# Side-chain swaps in a minibinder against a bacterial NYN domain

The target was a bacterial NYN domain-containing protein.

Target sequence: MPKIAIFVDVQNIYYTTKQAYAKQFNYRNFWQYVNYQGDIVIANAYAIHKGDDGQHKFQSALKHIGFNVKLKPYIQRSDGSAKGDWDVGITIDVLEAAQQVDKVILLSGDGDFDLLLQKVRDAYQVQTQVYGVPSLTANSLIDAADEFTPILQDMLF

The starting binder was a 67-residue design with three helices.

Starting sequence: MTRKEAYEELDELYDMFVEAGLPEDEGVFEWIFLHQQLMFAESEEEEQEAIEEIEELVERERRRLRQ

Co-folded model of the target and the binder:
Amino acid sequence: MPKIAIFVDVQNIYYTTKQAYAKQFNYRNFWQYVNYQGDIVIANAYAIHKGDDGQHKFQSALKHIGFNVKLKPYIQRSDGSAKGDWDVGITIDVLEAAQQVDKVILLSGDGDFDLLLQKVRDAYQVQTQVYGVPSLTANSLIDAADEFTPILQDMLF
Amino acid sequence: MTRKEAYEELDELYDMFVEAGLPEDEGVFEWIFLHQQLMFAESEEEEQEAIEEIEELVERERRRLRQ
């Protein structure tokens, strides 16, 4: 049975499903669908938050489904702007997991991950799959993955 | 209700689900929905909308869980 690692760009999925469908991603249905495919050995969900309130219970709720939630605060810059993203962290975690698993599943439409998936496919004997909102997933990311699965009604809440 | 108070109400409601042995109840998935709506709100308008929906969820689910 293939070993599967899952990496969720929570805010990308939140904003793209909201924009395209006015709905949210159904983490429970997604988990059940992937669990039929193989053995989920890594499941990480990455989010940015504005403060510390409520995050423990949010992590607990998603952990009950099977996801380990990683949270970063926004970083306030000296010019008053705020910045935070998980791109480097996700990239590091995917590269480490690719050495241990048969399949990597990325939930994001962000084209910045195209080089990551090219490297994973070329350097390791690992299948790569992207879930994303079709109209909001970069073509370069779709092309870099072995499989693209559009997020549709059965994965929405 | 303030943003801080809304998070506190969500936390208390989640604890009620867990204590009732219902961590997979449909109300928990609606809880996740509204928690994300508050957490990822991009404006005061979106934040206030999320807070109002949280108030409704908490009132409804507390009543249901007490039955």

The site combined a largely hydrophobic surface (V10, Y14, Y15, F58, A61, L62, I65, F157) with polar and charged residues, including Q24, R28, K50 and K57. The binder lay against it mainly through helix 2. Nothing was measured in the lab; every structure and outcome here was computed.

Each variant was compared with the reference, the best design up to that point.

## 1. E30G, M39L, A41E

Combining E30G, M39L and A41E was predicted to be severely damaging. Binder M39 had rested on target H49 and F58, A41 had made a backbone hydrogen bond to K50, and E30 had only grazed F157. Glycine may have destabilized helix 2, but the variant could not be placed reliably, leaving the cause open.

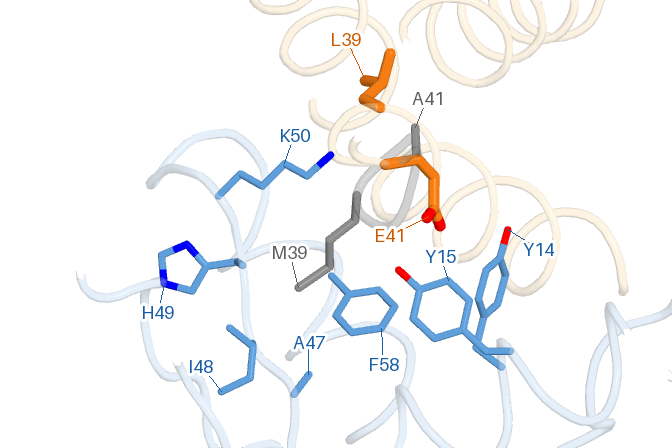
M39L and A41E, overlaid on the earlier pose near target H49, K50 and F58, with old side chains gray, new ones orange and target residues blue. Here and below, any dashes link polar atoms that lie close in one sampled model; some don't hold up in repeat predictions, and the text doesn't count them.

## 2. F29G, I32Y

With F29G and I32Y, the design was expected to be a much weaker binder. Binder F29 had covered target R28, I65 and F157, whereas glycine scarcely reached F157. Y32 kept A61 but exchanged L62 for F58 and F157. Either the missing side chain or the added bulk could have disturbed the fit.

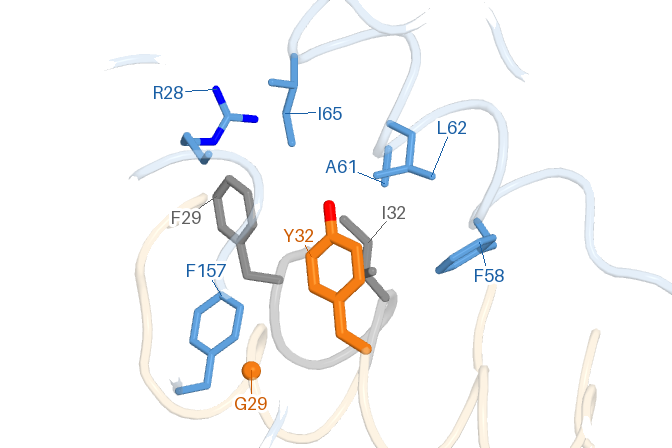
I32Y and F29G among target R28, F58, A61, L62, I65 and F157.

## 3. F29L, F33L

F29L and F33L together were predicted to boost binding. Binder L29 gave up target R28 and I65 but held F157, while L33 preserved the contacts with Q24 and F157. Elsewhere, binder R3 gained a salt bridge to D52, and D25 a backbone hydrogen bond to R28. Smaller hydrophobic groups may have let the helix settle better. This variant became the reference.

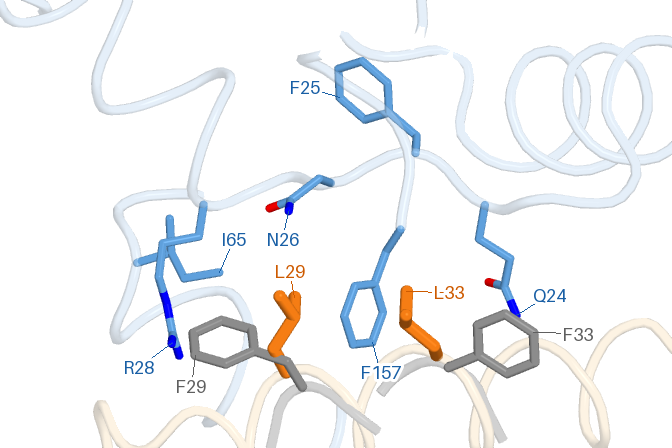
F33L and F29L beside target Q24, R28, I65 and F157.

## 4. Y7F, L33Y

Predicted binding was essentially unchanged by Y7F and L33Y. Binder F7 lay against target D52 and D53 as tyrosine had, suggesting the hydroxyl was dispensable. Y33 still touched Q24 and F157, although its backbone hydrogen bond to Q24 disappeared. Neither swap was kept.

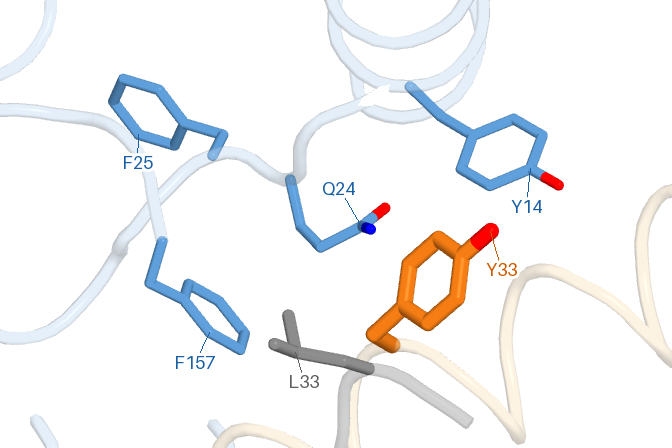
L33Y near target Q24, F25 and F157.

## 5. M16E, P23T, L33E

The trio M16E, P23T and L33E was predicted to be harmful. Binder position 16 had no steady target contact either way, and T23 added a hydrogen bond to target H64. E33 bonded to Q24, while binder Q36 stopped doing so. Placing a carboxylate against the F157 ring was a plausible cost, though it was not tested alone.

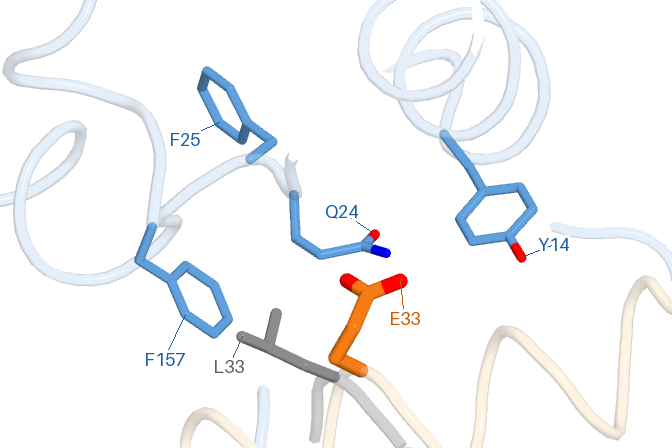
L33E with target Y14, Q24, F25 and F157.

## 6. D25A, I32L, Q37V

D25A, I32L and Q37V were predicted to diminish binding sharply. Binder A25 retained the backbone bond to target R28, and position 37 remained marginal. L32 kept L62 but traded A61 for F58, and the preceding loop lost its hold on H64. Leucine's different branching may have shifted the helix, though valine's poor helix propensity could also have contributed.

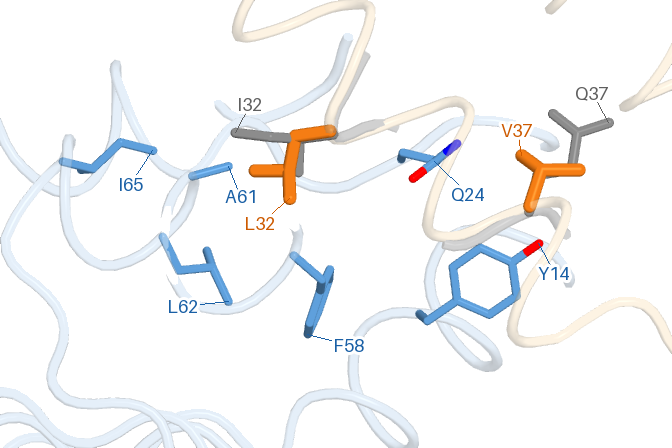
I32L and Q37V with target Y14, Q24, F58, A61 and L62.

## 7. D15T, E42F

The pair D15T and E42F was predicted to be tolerated, without gain. Binder T15 replaced a salt bridge to target K57 with a hydrogen bond, and F42 left Y15 for K50 and Y74. Both positions seemed to accept alternative contacts, and the reference stayed.

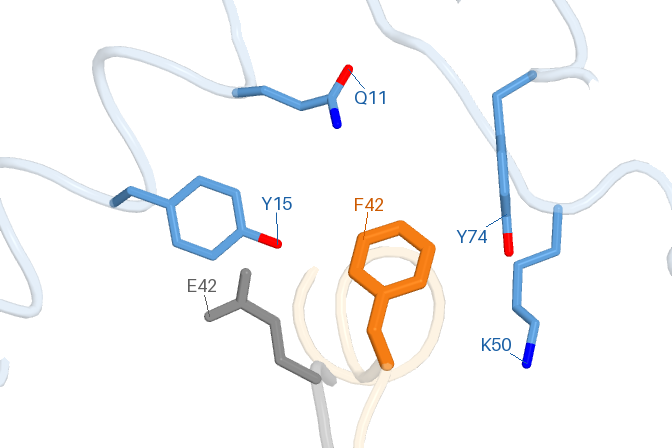
E42F among target Y15, K50 and Y74.

## 8. P23Q, E30Q, L33M

The variant carrying P23Q, E30Q and L33M was expected to be a stronger binder. Binder Q23 still met target H64, M33 kept leucine's contacts with Q24 and F157, and Q30 eased away from F157. Binder L29 picked up R28, and H35 gained a hydrogen bond to Q55. Methionine's flexibility or the removal of a charge beside F157 may have helped. All three swaps entered the reference.

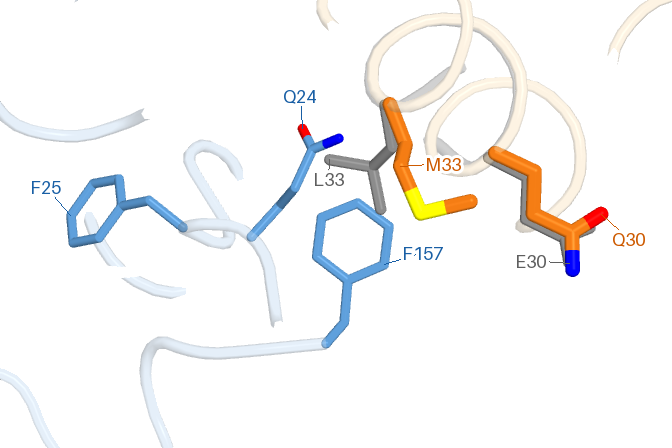
L33M and E30Q near target Q24, F25 and F157.

## 9. Y7N, A41W

Predicted binding was greatly reduced by Y7N and A41W. Binder Y7 had lain against target D52 and hydrogen-bonded to it; the shorter asparagine only brushed D53. W41 kept the backbone bond to K50 and added packing there, but the binder's H35–Q55 and M39–H49 contacts vanished. Losing one ring or accommodating another may have displaced this end.

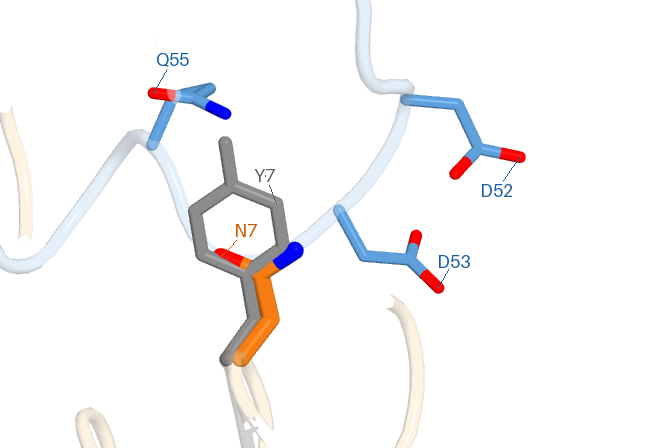
Y7N beside target D52, D53 and Q55.

## 10. L29M, E46H

L29M with E46H was predicted to be harmless but no better, and was set aside. Binder M29 retained target R28 and F157 and also reached N26. H46 gave up the salt bridge to K18, which was therefore either minor or offset by the extra packing.

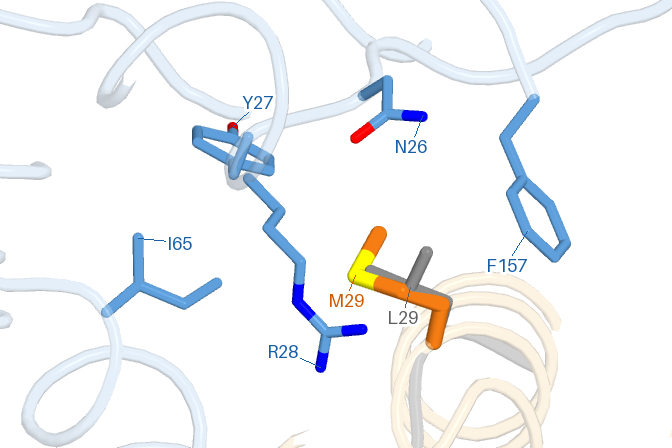
L29M near target N26, R28 and F157.

## 11. E26D, E42D

Shortening two acids, through E26D and E42D, left predicted binding about the same. Binder D26 formed a salt bridge with target R28, which glutamate had hardly touched, and D42 added a hydrogen bond to Y15. Such bonds may gain little when competing with water. The reference was retained.

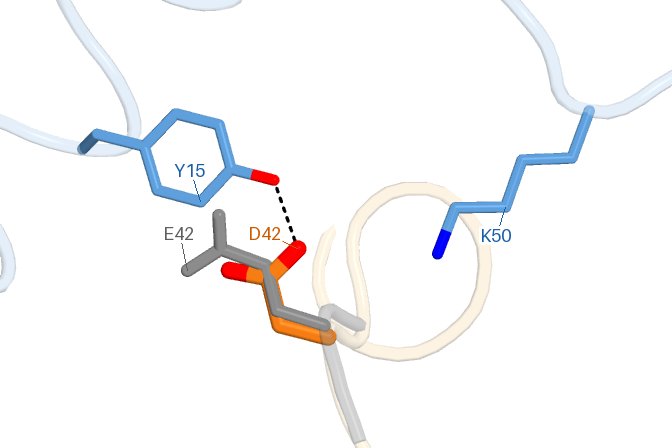
E42D beside target Y15 and K50.

## 12. D15N, F40Y

D15N and F40Y were predicted to be highly damaging. Binder N15 reduced the salt bridge with target K57 to a hydrogen bond. Y40 kept phenylalanine's contacts with V10, Q11, Y14 and Y15 and extended to I48. Because T15 had been tolerated with a similar bond, the added hydroxyl in this pocket was the likelier cause.

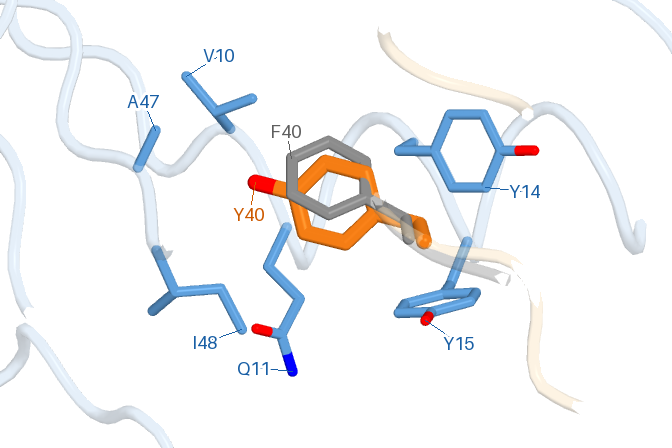
F40Y among target V10, Q11, Y14, Y15 and I48.

## 13. R3A, Q37K

R3A and Q37K made no real difference to predicted binding and were not adopted. Alanine removed binder R3's salt bridge to target D52, but also its proximity to the like-charged K50, so the effects may have cancelled. K37, like glutamine, only skimmed target Y14 and Q24.

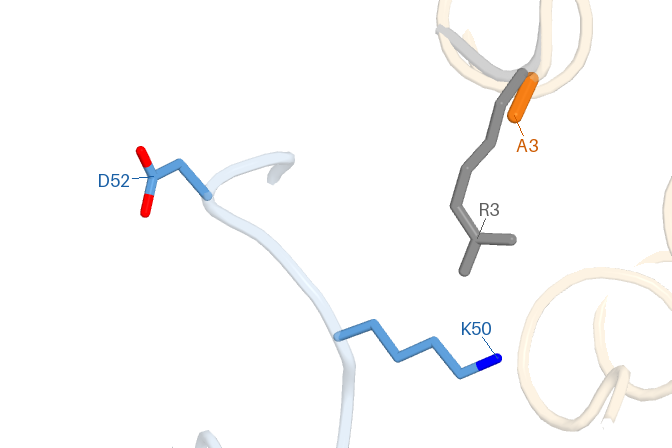
R3A near target K50 and D52.

## 14. M39Q, F40Y

With M39Q and F40Y, the design was expected to be a weaker binder. Both new residues hydrogen-bonded to the backbone of target I48. Binder Q39 also bonded to Q55, which H35 released, and lost methionine's packing on F58. The new bonds probably failed to repay the cost of burying polar groups. Tyrosine 40 had again accompanied a decline, though never alone.

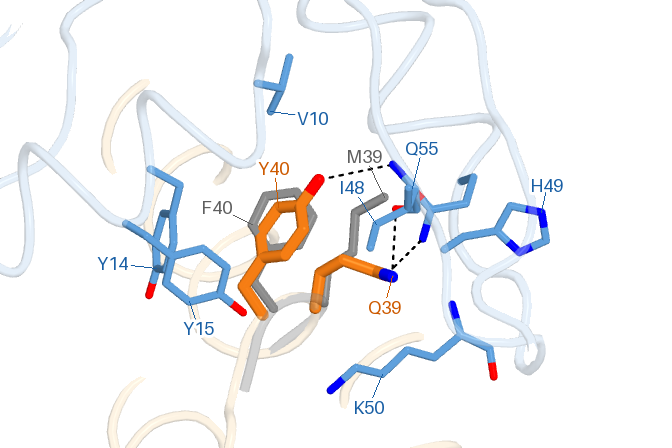
F40Y and M39Q with target Y14, Y15, I48, H49 and Q55.

## 15. V28D, L29E, H35M

V28D, L29E and H35M were predicted to diminish binding drastically. Binder D28 gained a salt bridge to target R28, but that arginine lost its backbone bonds to binder E24 and D25 and its packing with position 29. E29 set a charge against F157, while M35 stayed on F58 without bonding to Q55. One ion pair apparently could not offset these changes.

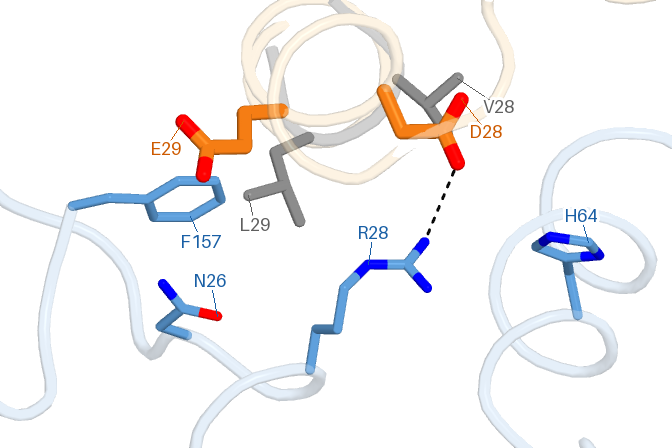
L29E and V28D near target N26, R28, H64 and F157.

## 16. Y14L, L29F, Q36E

The combination Y14L, L29F and Q36E was predicted to be harmful. Binder L14 kept target K57 and A61 but lost S60, and F29 regained I65. E36 preserved glutamine's contacts with Q24, Y14 and F58, but put a charge between aromatic rings. That could have been costly, as could undoing the earlier F29L swap.

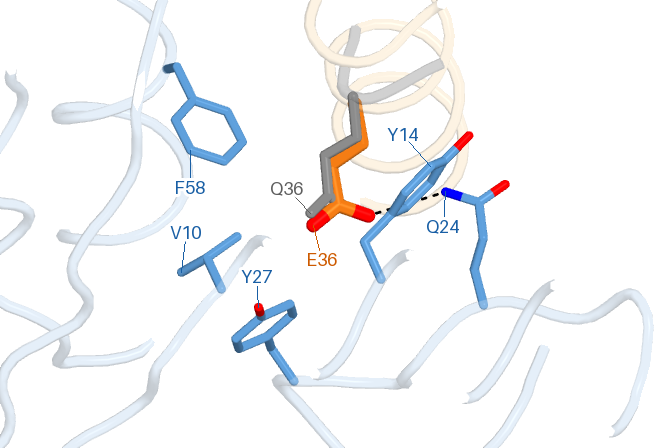
Q36E among target Y14, Q24, Y27 and F58.

## What the target wanted

The best design was variant 8, carrying P23Q, F29L, E30Q and F33M relative to the start. It was expected to be a much stronger binder, and its interface was modelled with confidence.

Final sequence: MTRKEAYEELDELYDMFVEAGLQEDEGVLQWIMLHQQLMFAESEEEEQEAIEEIEELVERERRRLRQ

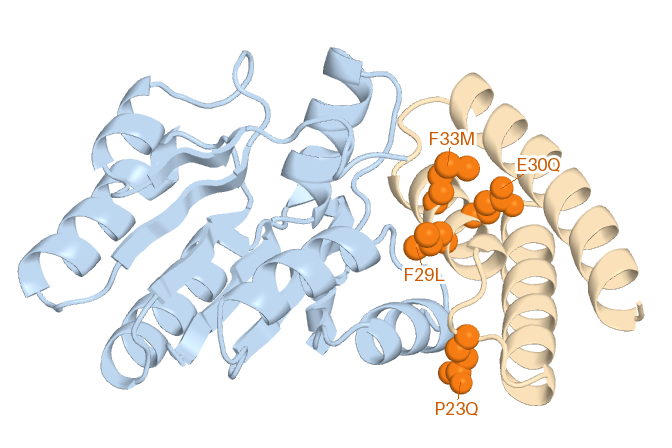
The final complex, with the target pale blue, the binder pale orange and side chains differing from the start as orange spheres.

Because swaps always came in groups, preferences at single positions remained inferences. The predictions favored a hydrophobic face on binder helix 2: leucine or methionine at 29 and methionine at 33 against target F157, isoleucine at 32 on A61, methionine at 39 on H49 and F58, and phenylalanine at 40 beside V10, Y14 and Y15. Binder W31, never varied, covered K57, F58 and A61.

They also favored keeping binder H35 and Q36 as hydrogen-bond partners for target Q55 and Q24, an aromatic ring at 7 near D52, and the backbone bonds to R28 and K50. Salt bridges from binder positions 3, 15, 26 and 46 seemed optional.

The swaps to avoid, judging by these predictions, were acids at 29, 33 or 36, glycine in helix 2, reshaping of I32, tryptophan at 41 and tyrosine at 40. Extra polar contacts did not appear to make up for disturbing the hydrophobic fit.